This site on a ferritin-like domain-containing protein from Fulvivirga posed a problem of mixed chemistry. Its helical surface set glutamates, aspartates, lysine and arginine among leucines and methionines, so a binder had to cover nonpolar patches without stranding charged groups away from water or a partner. Every structure and binding effect described here was computed, not measured.

Target sequence: MNKDLEKNIKKLVKINLDAHEGYKTAADNVNDNLLNTFLSQCAKDRKSYALSLAREINIEPDEISTHFKADLHRVWMDLRTSPQKFNAKTVLKECERGEKHAVEAYDDVVKENKYPASLEKQIRLQRDEINNKFDRIREMEKEYDLKDDMRNQQTSVP

Starting nanobody: QVQLQESGGGLVQPGGSLRLSCAASGRTIGISVISWFRQAPGKEREFVAVAFHLLGTEFYADSVQGRFTVSRDDAKNTVYLQMNSLKPEDTAVYYCAIVKARDSSGLTYYWGQGTQVTVSS

Computed backbone of the complex, before any changes:
């Protein structure tokens, strides 16, 4: 595997590891059971993507910490530096930023190199799944916005 | 790009029941939440009910709490409003809606065409 291809795959592994940590932090710090379940699944999915991509460049699961530091990318920093209870909407906005960053990175990586057919298919499938989560997060934000508006509409001034 | 069609309205006596349906079609509709609004003659459009998909709860206007029940059939992208113990003040055009965006003046929606509900002796 050429060095440019390997470098690009390492970039995607790191992005997925950062997102895994971001989603774990978000899940651990919300009080909503449904939101916790959703965020925990996102964390699991991103870890799975990182491990799958790492194998393509001959990095086994027990070697991850040797090749990738658990640094927090700036996109996820706000989630990690405010350890109090999160408002559901602020958590979702941070997750939206993280997913948008990942989709853009996947698109850039595919543009920058020619990959073996099976690897390119894996990258595109992961990109599509991440984009589906991005859309889902945006719909969740709309649900919280609607809920807030319904409460405000029912409030009357005596 | 999003289309909503209400059905099931009609004329009913006080104390009666009706079941409204809202069928949705278009992009990403399977994950969007559909809410119910109504507009009585000479009044502003008001919220009635919603079954939140991702929040896993239902929310009702105080005026219909305990009388109306919202439900969803996700396979058909359809939401239902079961209206029991209907009163003359429930007379309105009933609309379903999907949140389009938030702007400086609040939420904006994609609206259906509406279905008339008339509660009269």
């Amino acid at each position: 595997m050429n060095k440019d291809l390997e470098k690009n795959i390492k970039k995607l592994v790191k992005i997925n590891l950062d997102a895994h940590e971001g989603y774990k932090t978000a899940a651990d710090n919300v009080n909503d059971n449904l939101l916790n379940t959703f965020l925990s699944q996102c964390a699991k999915d991103r870890k799975s993507y990182a491990l799958s991509l790492a194998r393509e460049i001959n990095i086994e699961p027990d070697e991850i910490s040797t090749h990738f530091k658990a640094d927090l990318h700036r996109v996820w920093m706000d989630l990690r530096t405010s350890p109090q209870k999160f408002n559901a909407k602020t958590v979702l906005k941070e997750c939206e930023r993280g997913e948008k960053h990942a989709v853009e990175a996947y698109d850039d990586v595919v543009k920058e190199n020619k990959y073996p057919a099976s690897l390119e298919k894996q990258i595109r499938l992961q990109r599509d799944e991440i984009n589906n989560k991005f859309d889902r997060i945006r719909e969740m934000e709309k649900e919280y916005d609607l809920k807030d508006d319904m409460r405000n509409q029912q409030t009357s001034v005596p | 790009q999003v289309q909503l069609q209400e059905s099931g309205g009609g004329l009913v006596q006080p104390g009666g029941s009706l079941r409204l349906s809202c069928a949705a079609s278009g992009r990403t509709i399977g994950i969007s939440v559909i809410s119910w609004f109504r507009q009585a003659p000479g009044k502003e459009r008001e919220f009635v009910a919603v079954a939140f998909h991702l929040l896993g709860t239902e929310f009702y206007a105080d005026s219909v709490q305990g009388r109306f029940t919202v439900s969803r059939d996700d396979a058909k992208n359809t939401v239902y409003l079961q209206m029991n113990s209907l009163k003359p003040e429930d007379t309105a055009v009933y609309y379903c809606a999907i949140v389009k965006a938030r702007d400086s003046s609040g939420l904006t929606y994609y609206w259906g065409q509406g279905t008339q509900v008339t509660v009269s002796s």

Numbering runs sequentially along each chain, not by an antibody scheme. In the starting model, the binder's CDR2 loop gathered around target Glu143, CDR1 lay by target Glu139, and CDR3 faced target Asp145, Leu146 and Asp149. Each mutant was made from the running best and compared with it.

The prediction for I31M/R102S was strongly unfavorable for binding. In CDR1, Ile31 had rested against target Asp135, Arg136 and Glu139, while Arg102 in CDR3 had formed salt bridges with target Asp145 and Asp149. Serine cannot supply that charge, but the mutant could not be placed reliably, so the cause remained uncertain.

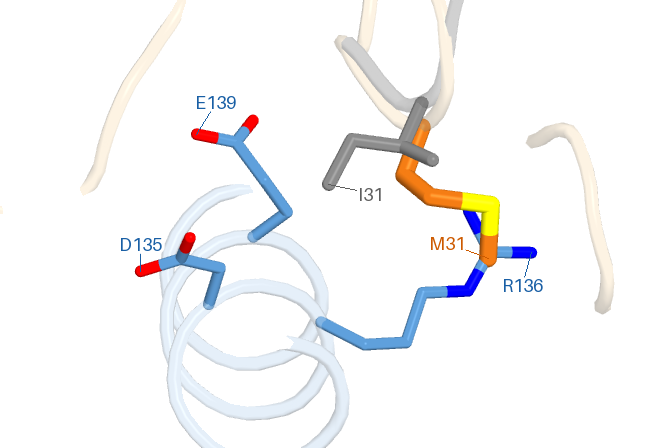
I31M laid onto the earlier pose by target Asp135, Arg136 and Glu139, with the old side chain gray, the new one orange and target residues blue. These views use one predicted model apiece and draw its polar contacts as dashes; a bond that most other predictions lack is treated as absent in the text.

The F52Y/F59L mutant was modelled as a far worse binder than the running best. These CDR2 rings had covered target Glu143, Leu146 and Lys147 (Phe52) and Met150 and Arg151 (Phe59). Burying a new hydroxyl may have been costly, though no dependable pose emerged to show it.

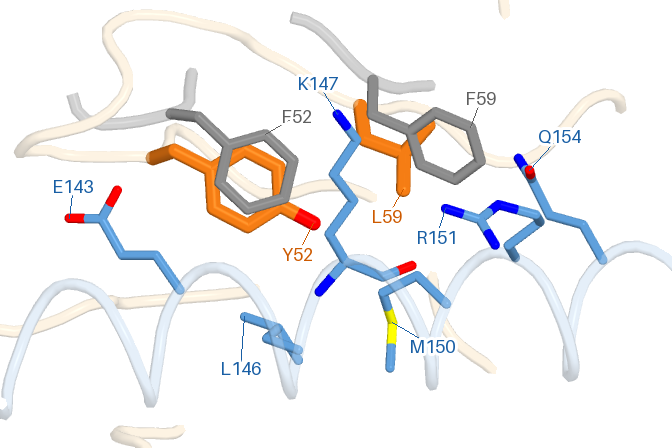
F52Y/F59L with target Glu143, Leu146, Lys147, Met150 and Arg151.

In this binder, H53R/R102T left predicted binding about the same. Position 53 in CDR2 kept its backbone hydrogen bond to target Glu143. Thr102 traded the salt bridges for a hydrogen bond to target Asp145, and binder Thr28 gained contact with target Asp135, perhaps compensating. The starting design was retained.

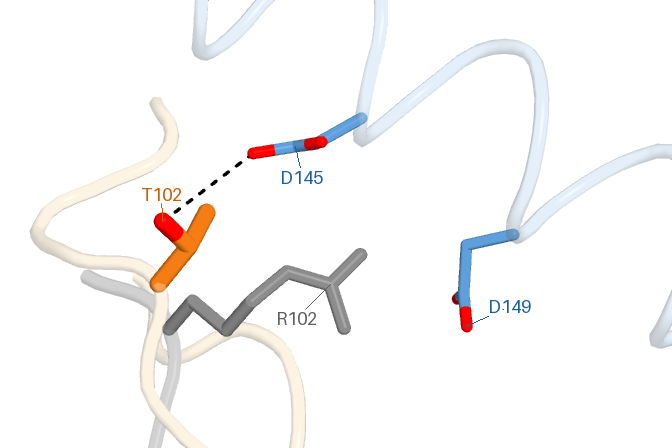
R102T beside target Asp145 and Asp149.

The computed effect of I31L/G56R on binding was unfavorable. Arg56 in CDR2 reached target Leu34, where glycine had made no steady contact. However, Leu31 kept only target Glu139 among its neighbours, and binder Ser32 lost its hydrogen bond to that glutamate.

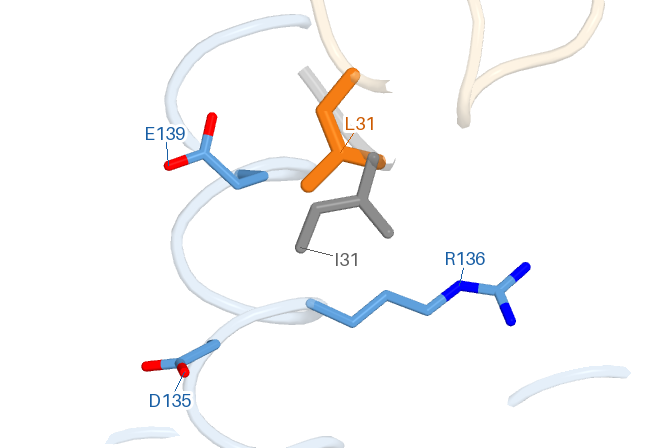
I31L beside target Asp135, Arg136 and Glu139.

Against this target, H53N/V99M was predicted to bind worse than the running best. His53 had bonded through its backbone to target Glu143, and Val99 in CDR3 had touched target Lys142 and Leu146. The longer methionine may have fitted poorly, but the new pose was too uncertain to tell.

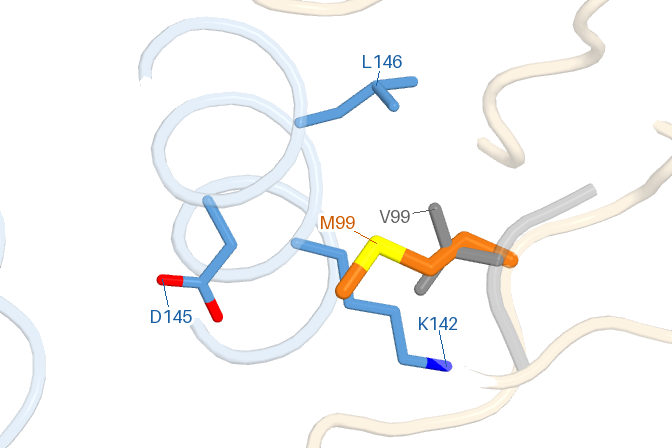
V99M with target Lys142, Asp145 and Leu146.

G56Q/A101K boosted predicted binding, and both mutations were carried forward. Gln56 gained contact with target Leu34, while Lys101 in CDR3, like the alanine before it, found no steady partner. Binder Val33 reached target Leu146, although Ile31 and Ser32 lost contacts around target Glu139. Since Arg56 had also reached Leu34, that contact alone did not explain the gain. Added positive charge near an acidic surface may have contributed.

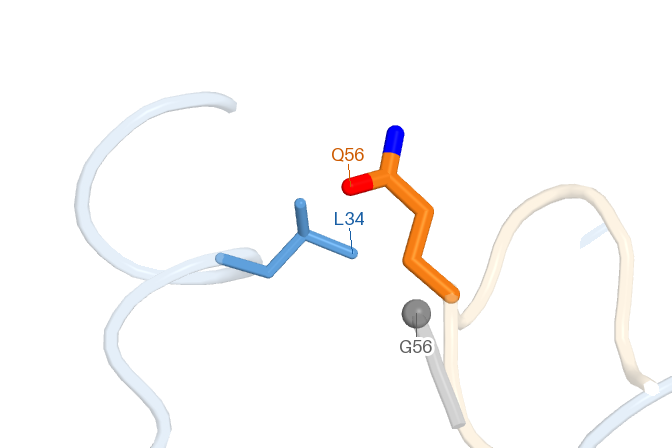
G56Q beside target Leu34.

For L55V/F59N, the predicted effect on binding was strongly unfavorable. Leu55 in CDR2 had lain against target Glu143 and Tyr144, and Phe59 against target Met150 and Arg151. A shorter valine and a polar asparagine probably covered these surfaces less well, although the model gave no trustworthy placement.

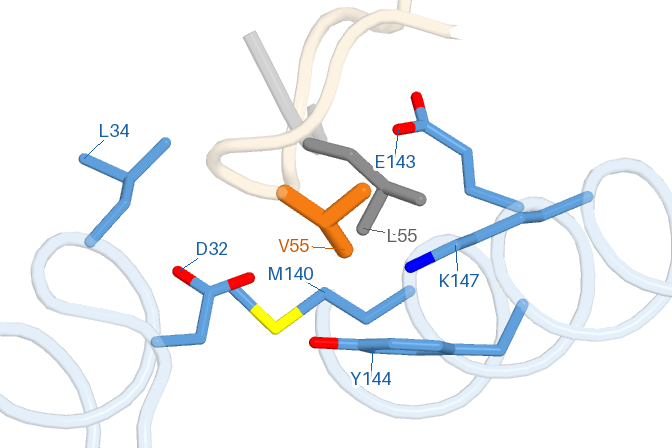
L55V with target Met140, Glu143, Tyr144 and Lys147.

The L55F/R102G mutant was expected to be a far worse binder than the running best. It put a bulky ring where leucine had met target Tyr144 and removed the arginine that paired with target Asp149. Without a reliable pose, neither change could be singled out.

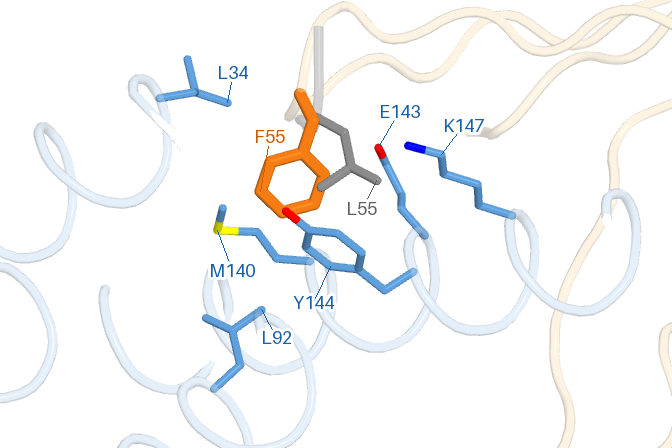
L55F laid onto the earlier pose, with target Met140, Glu143 and Tyr144.

In this binder, L54S/R102H reduced modelled binding. In CDR2, Ser54 kept the backbone hydrogen bond to target Glu143 but lost leucine's packing against that residue and target Arg136. His102 no longer engaged the target aspartates, and binder Phe59 left target Met150. Gains elsewhere, including a backbone hydrogen bond between framework Arg45 and target Val157, apparently did not compensate.

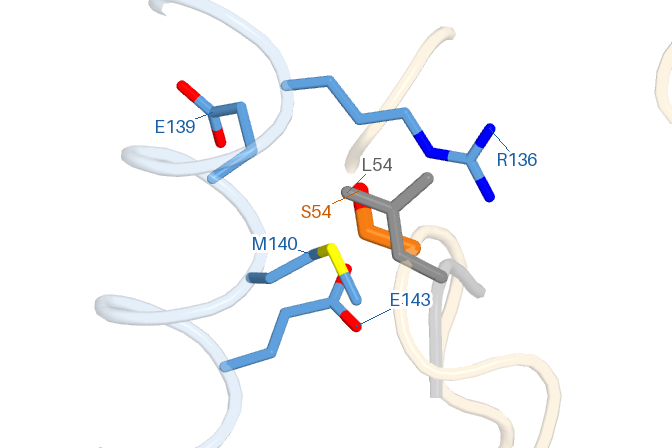
L54S with target Arg136, Glu139, Met140 and Glu143.

The prediction for H53K/L107R was favorable for binding, and this mutant became the running best. Leu107 in CDR3 had only grazed target Leu146 and Asp149. Arg107 formed salt bridges with target Asp145 and Asp149 and lay against Leu146, a natural arrangement for a charged tip on a hydrocarbon stem. Lys53 simply kept the backbone bond to target Glu143. Arg107 therefore seemed the likelier contributor, though it was not tested alone.

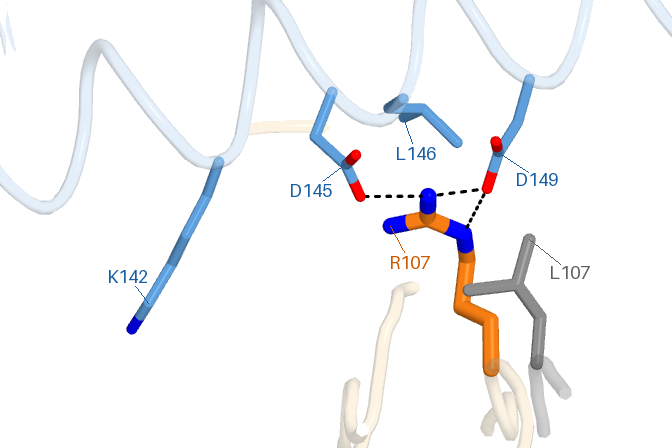
L107R with target Asp145, Leu146 and Asp149.

The V99I/R102S mutant was computed to bind far worse than the running best. Ile99 packed more fully against target Leu146 and gained contact with target Lys142, including a backbone hydrogen bond. Ser102, however, replaced the salt bridges with a hydrogen bond to target Asp145. The pose shifted, and binder Phe59 lost target Arg151.

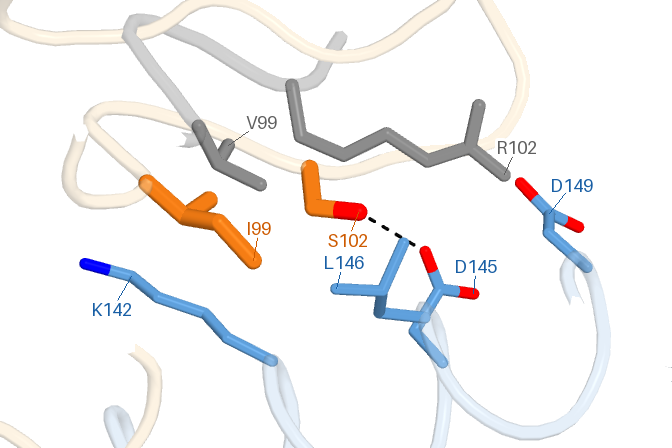
V99I/R102S with target Lys142, Asp145, Leu146 and Asp149.

T57E/V99I reduced predicted binding. Glu57 in CDR2 formed a salt bridge with target Lys147, which threonine had only brushed, and Ile99 made fuller contact with target Leu146. These added contacts did not explain the loss. One possibility was that another carboxylate cost too much near this acidic surface.

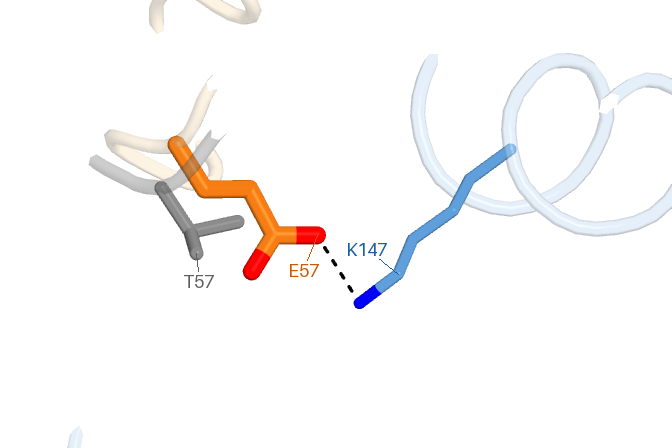
T57E beside target Lys147.

The modelled effect of F52Y/R107K on binding was strongly unfavorable. Phe52 had sat among target Glu143, Leu146 and Lys147, and Arg107 had bridged the target aspartates. As with the earlier Tyr52 mutant, no convincing pose emerged, which cast suspicion on the hydroxyl.

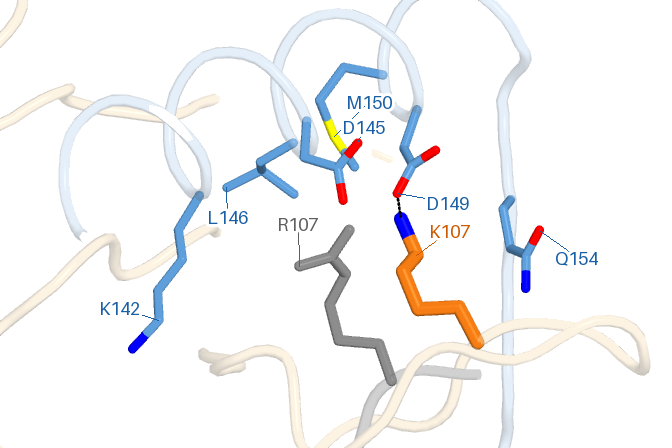
R107K with target Asp145, Leu146, Asp149 and Met150.

Against this target, K53S/R102S was predicted to be a worse binder than the running best. Ser53 preserved the backbone bond to target Glu143, but Ser102 made no lasting contact, and binder Arg107 also lost its bridge to target Asp145. Weaker charge pairing was a plausible cause.

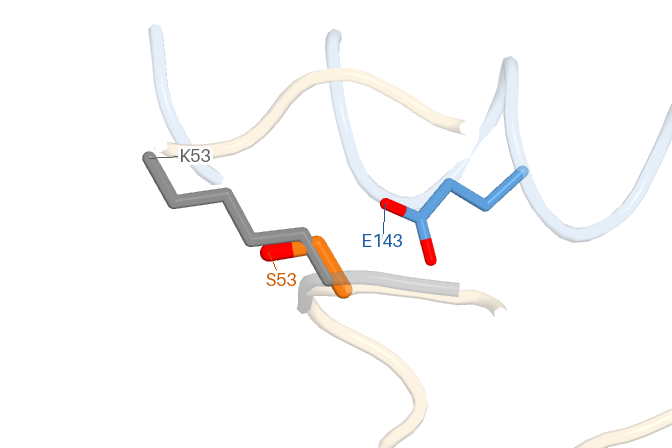
K53S beside target Glu143.

In this binder, L54I/L55A sharply reduced computed binding. Both backbone bonds to target Glu143 survived, but Ile54 exchanged target Glu139 for Tyr144, and Ala55 gave up packing against target Glu143 and Tyr144 for Lys147. The binder shifted and made new CDR1 contacts, suggesting that the leucines' shapes had helped seat the loop.

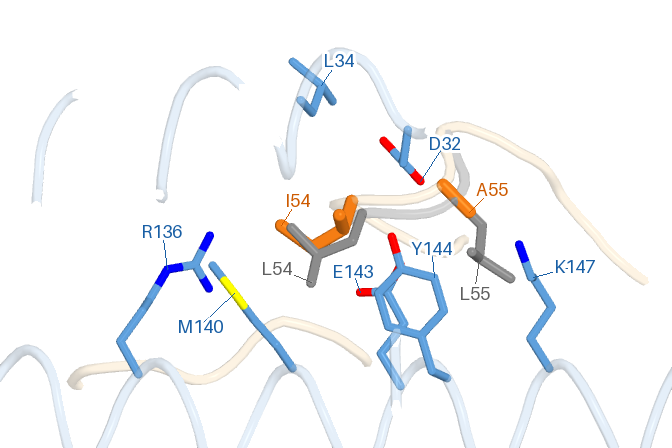
L54I/L55A with target Met140, Glu143, Tyr144 and Lys147, the old binder laid onto the new pose.

The predicted effect of F59L/R107K on binding was essentially null, and the running best stayed. Leu59 retained phenylalanine's contacts with target Lys147, Met150 and Arg151. Lys107 kept the bridge to target Asp149 but lost Asp145 and Leu146, the latter now touched by binder Val33. Each mutation had earlier accompanied F52Y, so their tolerance here pointed further toward tyrosine as the problem.

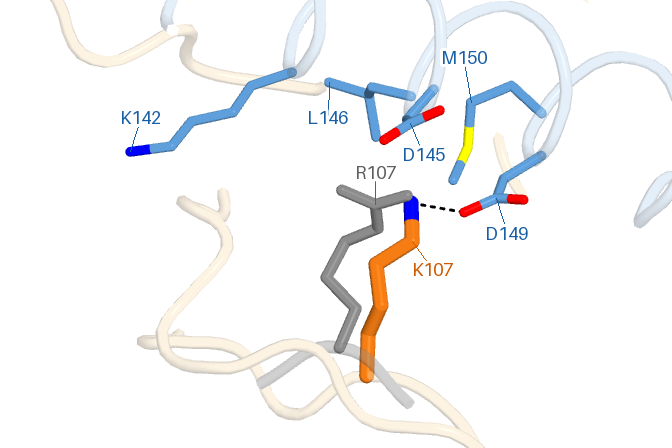
R107K with target Asp145, Leu146 and Asp149.

The F52I/T57K mutant was modelled as a far worse binder than the running best. Isoleucine removed the ring that had covered target Leu146, and Lys57 placed positive charge where threonine had skimmed target Lys147. Lost packing or repulsion could have been responsible, but the pose was unresolved.

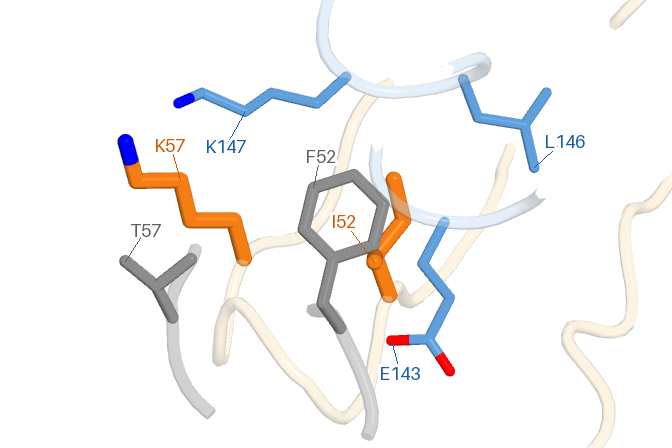
F52I/T57K with target Glu143, Leu146 and Lys147.

The best design overall carried H53K/G56Q/A101K/L107R. It was predicted to bind far better than the start, with moderate confidence in the modelled interface.

Final sequence: QVQLQESGGGLVQPGGSLRLSCAASGRTIGISVISWFRQAPGKEREFVAVAFKLLQTEFYADSVQGRFTVSRDDAKNTVYLQMNSLKPEDTAVYYCAIVKKRDSSGRTYYWGQGTQVTVSS

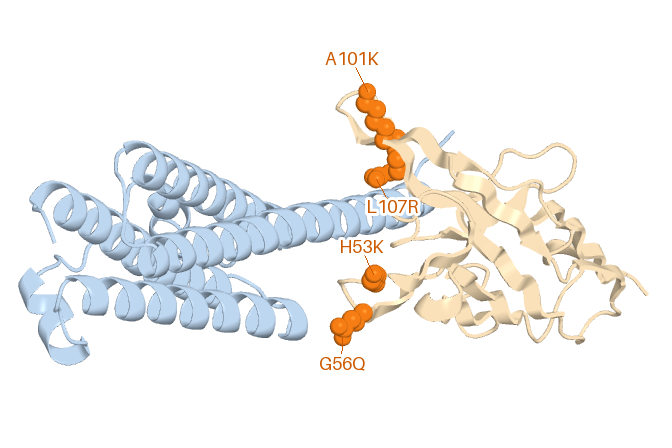
The final complex, with the target pale blue, the binder pale orange and side chains that differ from the start as orange spheres.

The predictions favored a binder that combined nonpolar packing from CDR2 with positive charge from CDR3. The backbone of binder residues 53 to 55 held target Glu143, while Phe52, Leu54 and Leu55 covered the surrounding helical surface. Position 59 suited a large nonpolar side chain against target Met150, with leucine tolerated in one pairing, and Gln56 reached target Leu34. Arginines at 102 and 107 matched target Asp145 and Asp149, although Thr102 and Lys107 each appeared in a neutral mutant.

The predictions argued against tyrosine or isoleucine at binder position 52, replacing either CDR2 leucine, enlarging Val99, putting a charge at 57, or exchanging Arg102 for serine, glycine or histidine. Because the mutations came in pairs, each of these preferences remained an inference.